# A nanobody against a Sneathia PTS subunit IIA

The target is subunit IIA of a PTS sugar transporter from Sneathia, possibly just one domain of the protein. Its site combines a glycine-rich loop, the helix that follows it and part of a neighboring helix.

Target sequence: MYGVIVTAHGSLATGLESALKLVNGEMKNVKYCNFLETYTSEDIKEKIKKAIQELEDYEGIFILTDIMGGTPSNQAVLLSQNEKNIKVLGGVNFSMLYAAANAEGNMEVALKDILEEFKEVIGYFGQEEKSSEQALFSDGI

Starting nanobody: QVQLQESGGGLVQPGGSLRLSCAASGSLSDLYFVGWYRQPPGKQREWVATILSSGLTDYADSVKGRFAISRDNAKNTVYLQMNDLKPEDTAVYYCNAGSRVGFSWGQGTQVTVSS

Here is the predicted structure of the unmutated complex.
Amino acid sequence: MYGVIVTAHGSLATGLESALKLVNGEMKNVKYCNFLETYTSEDIKEKIKKAIQELEDYEGIFILTDIMGGTPSNQAVLLSQNEKNIKVLGGVNFSMLYAAANAEGNMEVALKDILEEFKEVIGYFGQEEKSSEQALFSDGI
Amino acid sequence: QVQLQESGGGLVQPGGSLRLSCAASGSLSDLYFVGWYRQPPGKQREWVATILSSGLTDYADSVKGRFAISRDNAKNTVYLQMNDLKPEDTAVYYCNAGSRVGFSWGQGTQVTVSS
Repeated sequence: MYGVIVTAHGSLATGLESALKLVNGEMKNVKYCNFLETYTSEDIKEKIKKAIQELEDYEGIFILTDIMGGTPSNQAVLLSQNEKNIKVLGGVNFSMLYAAANAEGNMEVALKDILEEFKEVIGYFGQEEKSSEQALFSDGI
Repeated sequence: QVQLQESGGGLVQPGGSLRLSCAASGSLSDLYFVGWYRQPPGKQREWVATILSSGLTDYADSVKGRFAISRDNAKNTVYLQMNDLKPEDTAVYYCNAGSRVGFSWGQGTQVTVSS
């Protein structure tokens, strides 16, 4: 069982919390850090740092961020430098959170599985060819 | 993996300016972001500035108004213009970049601000 931290702009992190509680109930291994309009980069860093400390008894921590290169992501990357078992992911959605919160086994394998599941949940109804999903991501951000 | 190479560091007096360059081995259009970090002597690495693929920029409070990040897609290079430099800006400066396949770090370039 891994610790999970969701950190994102605005109230996205607690928005994902509300969805996860509805589907999966309360999960003790997940912490949520909103990057609110009034926060500085140091404010969000301290919130993430506290969440890491609260999850120190887990085998490792997945930090899920909304925008790669955004402030929550940058602070998470800095905090992960001194920790062997912290993995930082960008582009969080509900499926990524659900997969990370329920992850088991070897951390590198779990990371790979989370990233593969992320790719599989993007599509549209009426799809007759599997290439449509890739086009939504292949042009970058 | 994209490879990153910083340049433009050096010795400068307080109040002076430097422009750092971060050259990428591939197209900047394949990157979600490019960021600058610094590691002051005896301290942990800290974030300085980021430019997203959209062109949006953000800065650490300690450098706002003095530093400007920009990019030149034709040269596959991101710049950090550092003005009104102070002794506390002394550090090894690193660029990093993120893509669909992960993060890359450069080797670093030394900036020393000393009278």

Numbering runs sequentially along each chain, without an antibody scheme. No binder here has been made or tested, and all structures and binding effects are predictions.

At the start, the binder's Y32 and F33 (CDR1), T50 and L52 (CDR2) and F103 (CDR3) gather around the target's loop residues M68 and G69, with F103 also reaching V77 on the helix. Binder framework residues Y37, R45 and W47 together cover target S41, N74 and L78. Hydrogen bonds run from binder Y37 and T50 to target N74, and from binder D58 to target T71.

Every edit is in the binder. Each mutant is built on and compared with the working design, the best one so far.

## CDR1 and CDR2 along the loop

Y32L is predicted to be tolerated, with binding about the same, and the working design keeps tyrosine. Leucine lies against the target's M68 just as tyrosine does. This suggests that the greasy methionine needs a nonpolar partner, though not necessarily a ring.

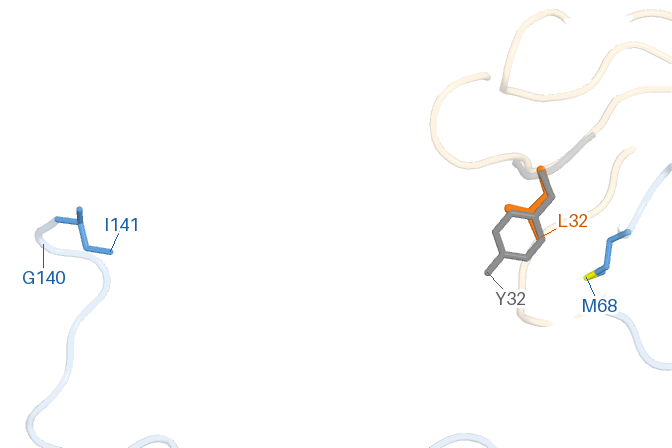
Y32L beside target M68, G140 and I141, with the old side chain gray, the new one orange and target residues blue. Each close-up shows one of several predicted models, with close polar atoms joined by dashes; the description keeps to bonds found in a majority of the models.

The L52H mutant is predicted to bind worse and is set aside. Leucine rests on the target's G69, whereas the histidine mutant has no reliable placement. Glycine leaves the loop's backbone exposed, and a rigid imidazole may fit poorly against it.

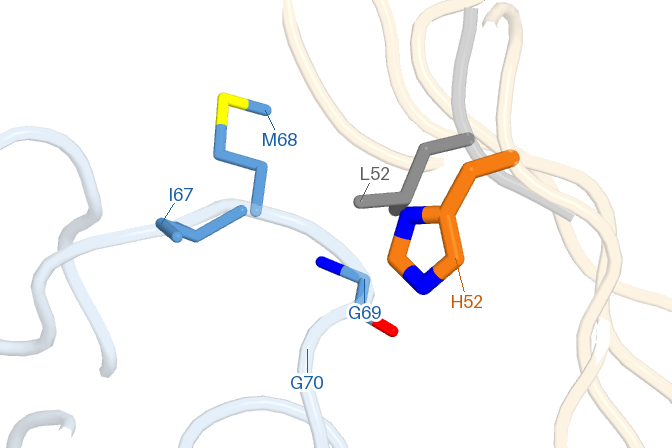
L52H beside target I67, M68, G69 and G70.

T50F is expected to reduce affinity, so threonine stays. It both touches target G69 and hydrogen-bonds to target N74. The mutant's binding geometry is uncertain, but phenylalanine cannot make that bond and probably needs more room than there is.

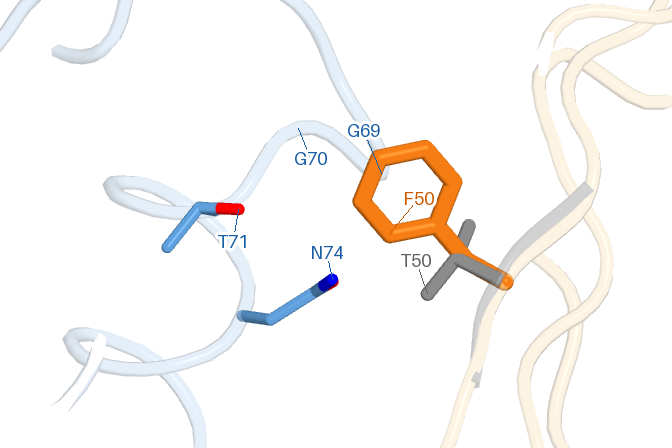
T50F laid onto the earlier design's pose, with target G69, G70, T71 and N74.

With F33W, predicted binding is reduced, and the edit is dropped. Phenylalanine sits against target M68 and G69. No dependable arrangement emerges for tryptophan, so crowding by its larger ring is only a guess.

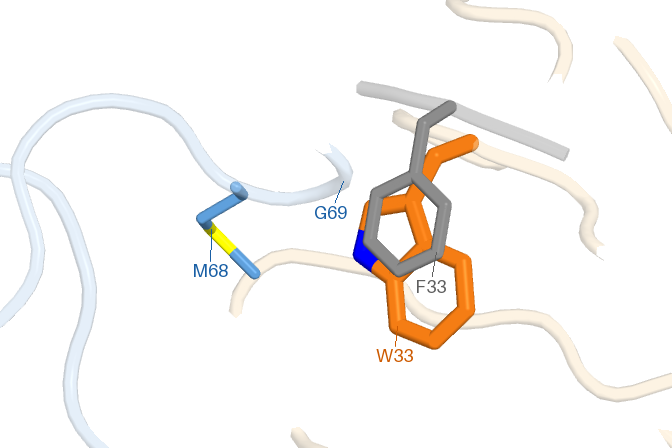
F33W next to target M68 and G69.

S53T leaves predicted binding essentially unchanged and is not adopted. This CDR2 serine has no consistent contact with the target, which may be why an added methyl matters little. The mutant's placement is doubtful, however, so that reading is tentative.

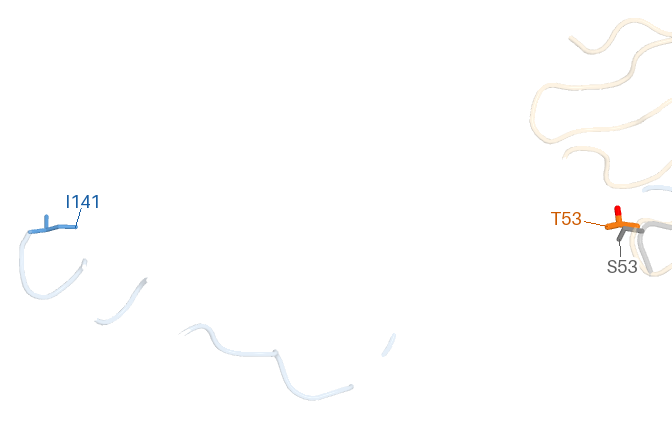
S53T shown with target I141.

L52N is predicted to be highly advantageous and becomes the working design. Where leucine merely leans on target G69, asparagine hydrogen-bonds to the backbone of M68. A short amide plausibly suits a loop whose peptide groups are open to partners. Other contacts appear too: binder Y37 bonds to the backbone of target N74, binder R45 bonds to target Q81, and binder T50 now packs against N74. The benefit may therefore include a better seating of the whole nanobody.

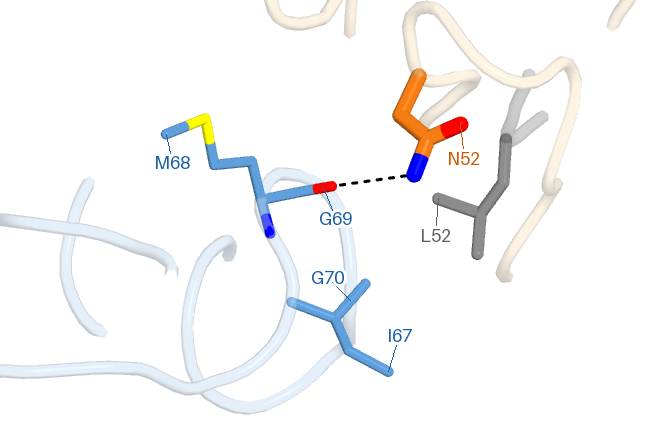
L52N with target I67, M68, G69 and G70.

## The contacts around N74, M68 and V77

T50N is predicted to bind much worse and is discarded. Threonine now fits against target G69 and N74 while keeping its hydrogen bond to N74. Asparagine is also polar, yet its mutant cannot be placed with confidence. Threonine's compact, branched shape may matter along with its ability to bond.

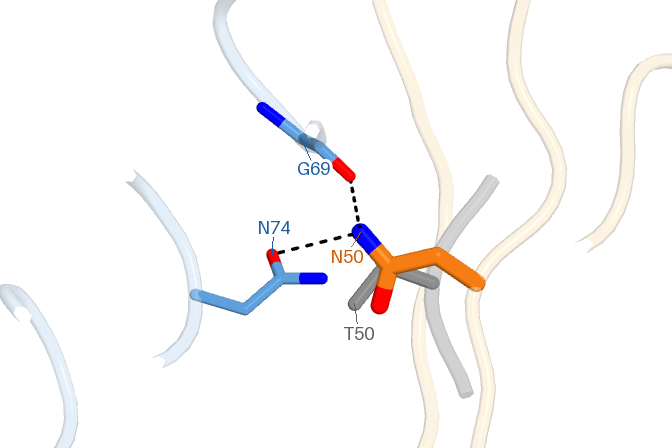
T50N near target G69 and N74.

For T50K, predicted binding is also greatly reduced, and the working design stands. Lysine puts a long, charged chain where threonine nestles between target G69 and N74. How this mutant would sit is unresolved, but burying a charge in a tight space is usually costly.

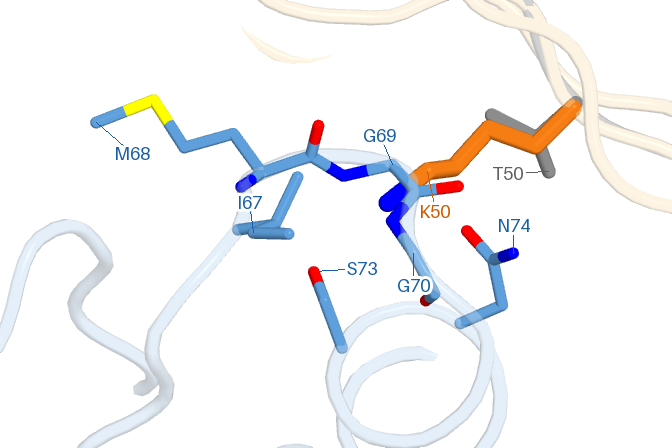
T50K overlaid on the earlier design's pose, with target I67, M68, G69, G70, S73 and N74.

Y32S is expected to reduce affinity sharply and is not kept. Tyrosine covers target M68, while the serine mutant yields no trustworthy model of the complex. Since leucine is tolerated here in the starting design, the likely problem is lost nonpolar surface.

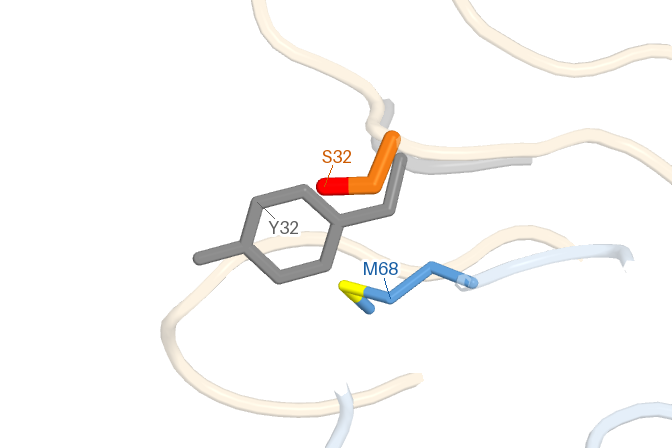
Y32S beside target M68.

N96F, at the base of CDR3, is predicted to be very damaging, so asparagine remains. It only grazes target V77, and the mutant's position on the target is unclear. The contacts do not explain so large an effect, though a bulky ring might disturb CDR3 itself.

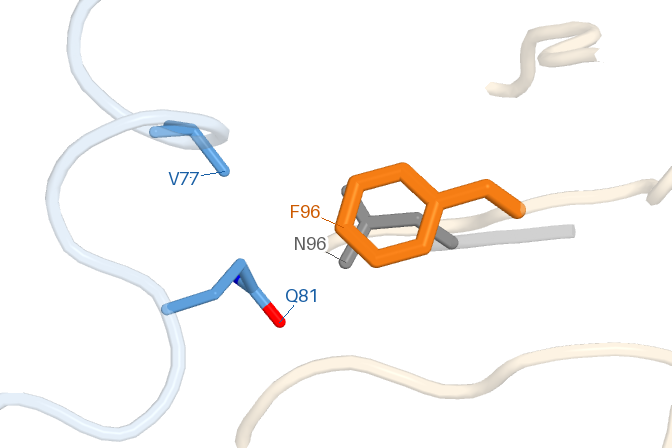
N96F with target V77 and Q81.

The Y32R mutant is predicted to bind far worse and is left behind. Arginine has the length to replace tyrosine against target M68, but no convincing complex results. Its charged tip is presumably a poor partner for methionine. Together with the leucine and serine mutants, this points to a need for nonpolar bulk.

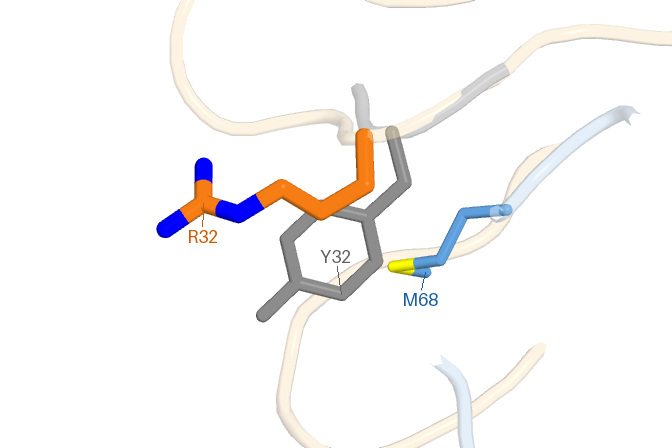
Y32R beside target M68.

F103I is expected to enhance affinity, and it joins L52N in the working design. Before the edit, this CDR3 phenylalanine touches target V77 and V88, whereas isoleucine touches only V77. Touching more residues is not always better, and a compact aliphatic chain may simply fit the valine more comfortably than a flat ring.

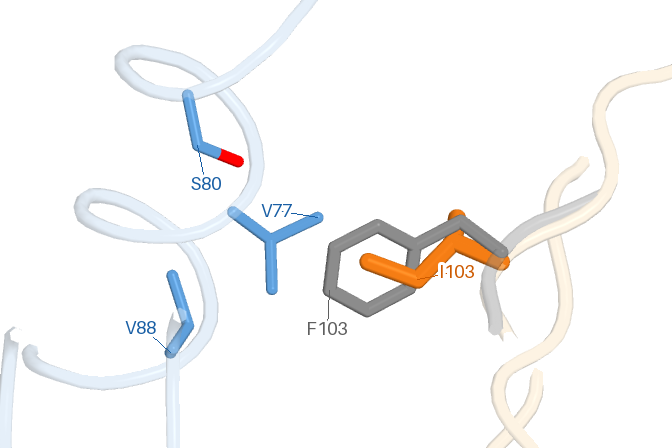
F103I with target V77, S80 and V88.

## CDR2 and CDR3 across the loop and helix

T50V is predicted to be severely damaging and is not carried forward. Valine nearly matches threonine's shape and could in principle pack against target G69 and N74, but it lacks the hydroxyl that bonds to N74. Although the mutant's geometry is unreliable, this is the clearest hint that the hydroxyl matters. All four replacements fit a need for both threonine's shape and its hydrogen bond.

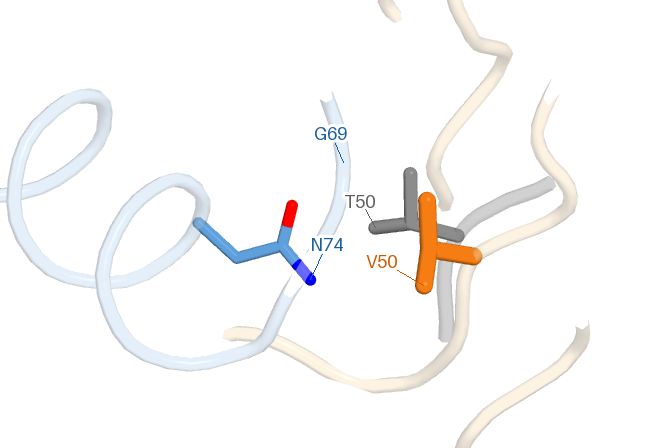
T50V near target G69 and N74.

With D58N, predicted binding is improved, and the working design takes up the edit. This CDR2 aspartate hydrogen-bonds to both the side chain and backbone of target T71. Asparagine keeps the side-chain bond and trades the other for one to the backbone of G69. Unlike aspartate, it can donate a hydrogen bond to a backbone carbonyl, which may suit this loop better. Binder F33 also gains contact with target V77, and binder W105 with target L78.

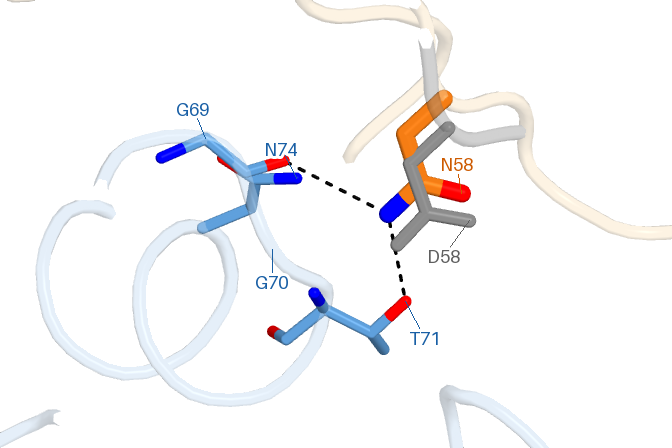
D58N with target G69, G70, T71 and N74.

N58G is predicted to bind much worse, so asparagine is retained. Glycine has no side chain to bond with target G69 or T71 and makes no steady contact. Binder F33 shifts from target V77 to G69, and binder W105 leaves target L78. A new contact between binder D61 and target T40 evidently does not compensate. The bonds from position 58 seem to help hold the wider interface in place.

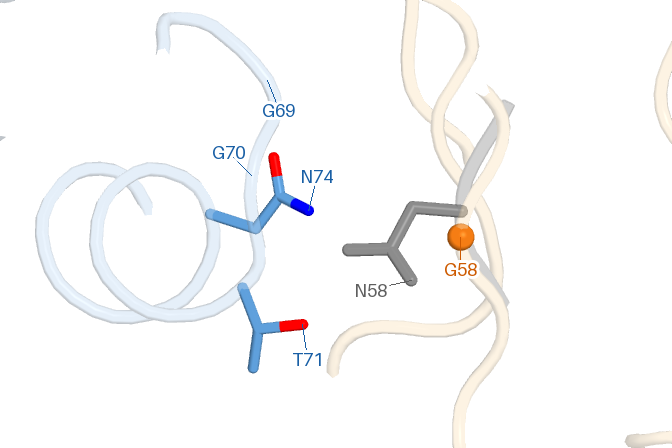
N58G with target G69, G70, T71 and N74.

I103H is expected to reduce affinity and is not taken further. Isoleucine packs only against target V77, while histidine reaches both V77 and V88, as phenylalanine does, and binder W105 loses target L78. Both rings thus fare worse than isoleucine, suggesting a preference for an aliphatic shape. Histidine's polarity may add to the mismatch with the valines.

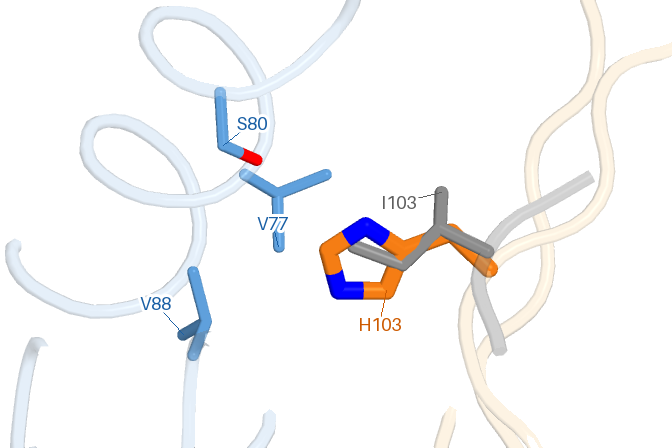
I103H with target V77, S80 and V88.

For N52I, predicted binding is greatly reduced, and the working design keeps asparagine. Isoleucine gives up the hydrogen bond to the backbone of target M68 and rests on G69, like the original leucine. Binder F33 moves from target V77 to G69, binder R45 loses its bond to target Q81, and binder W105 loses target L78. Given that histidine also does poorly here, the loop appears to want a small, well-placed amide, and polarity alone seems insufficient.

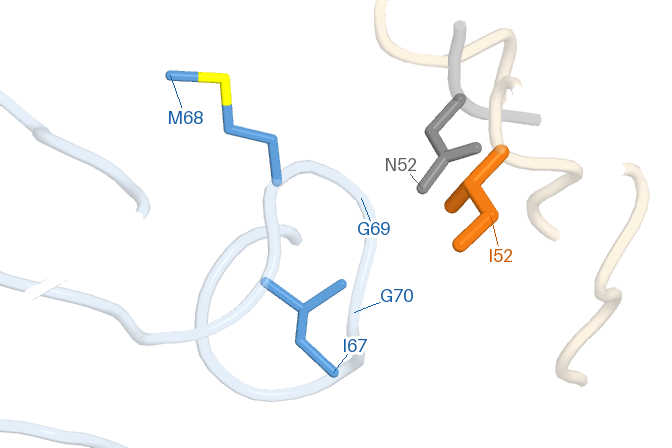
N52I with target I67, M68, G69 and G70.

## The whole interface

The best design is L52N+D58N+F103I. It is predicted to bind far better than the starting nanobody, and its interface is modelled with confidence.

Final nanobody: QVQLQESGGGLVQPGGSLRLSCAASGSLSDLYFVGWYRQPPGKQREWVATINSSGLTNYADSVKGRFAISRDNAKNTVYLQMNDLKPEDTAVYYCNAGSRVGISWGQGTQVTVSS

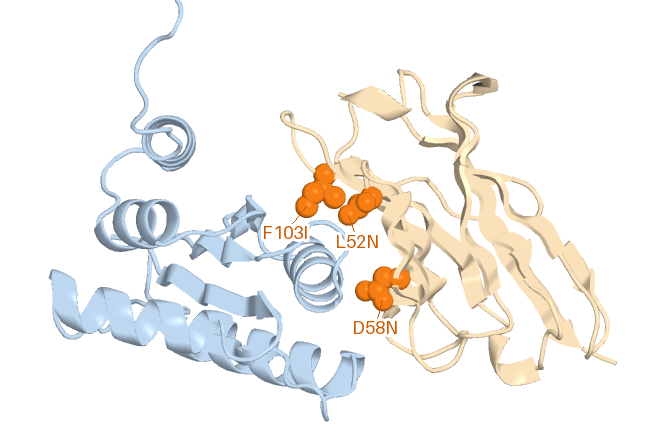
The final complex, with the target pale blue, the binder pale orange and side chains that differ from the start as orange spheres.

Along the target's loop and the start of its helix, the predictions favor short, neutral hydrogen-bonding side chains in CDR2. Binder N52 engages the backbone of target M68, and binder N58 engages the backbone of G69 and the side chain of T71. Binder T50 fits against target G69 and N74 and bonds to N74.

On the exposed hydrophobic side chains, the predictions favor nonpolar partners. Target M68 takes tyrosine at binder position 32, or leucine, which was tried only in the starting design. Target V77 takes phenylalanine at 33 and isoleucine at 103. The binder's framework completes the modelled interface, with Y37, R45 and W105 around target L78, W47 against S41 and N74, and hydrogen bonds from Y37 to N74 and from R45 to Q81. None of those framework residues was varied.

The predictions argue against replacing the binder's T50, putting a hydrophobic chain or histidine at 52, or removing the side chain at 58. They also disfavor a small polar or positively charged residue at 32, larger rings at 33 and 96, and a ring in place of isoleucine at 103.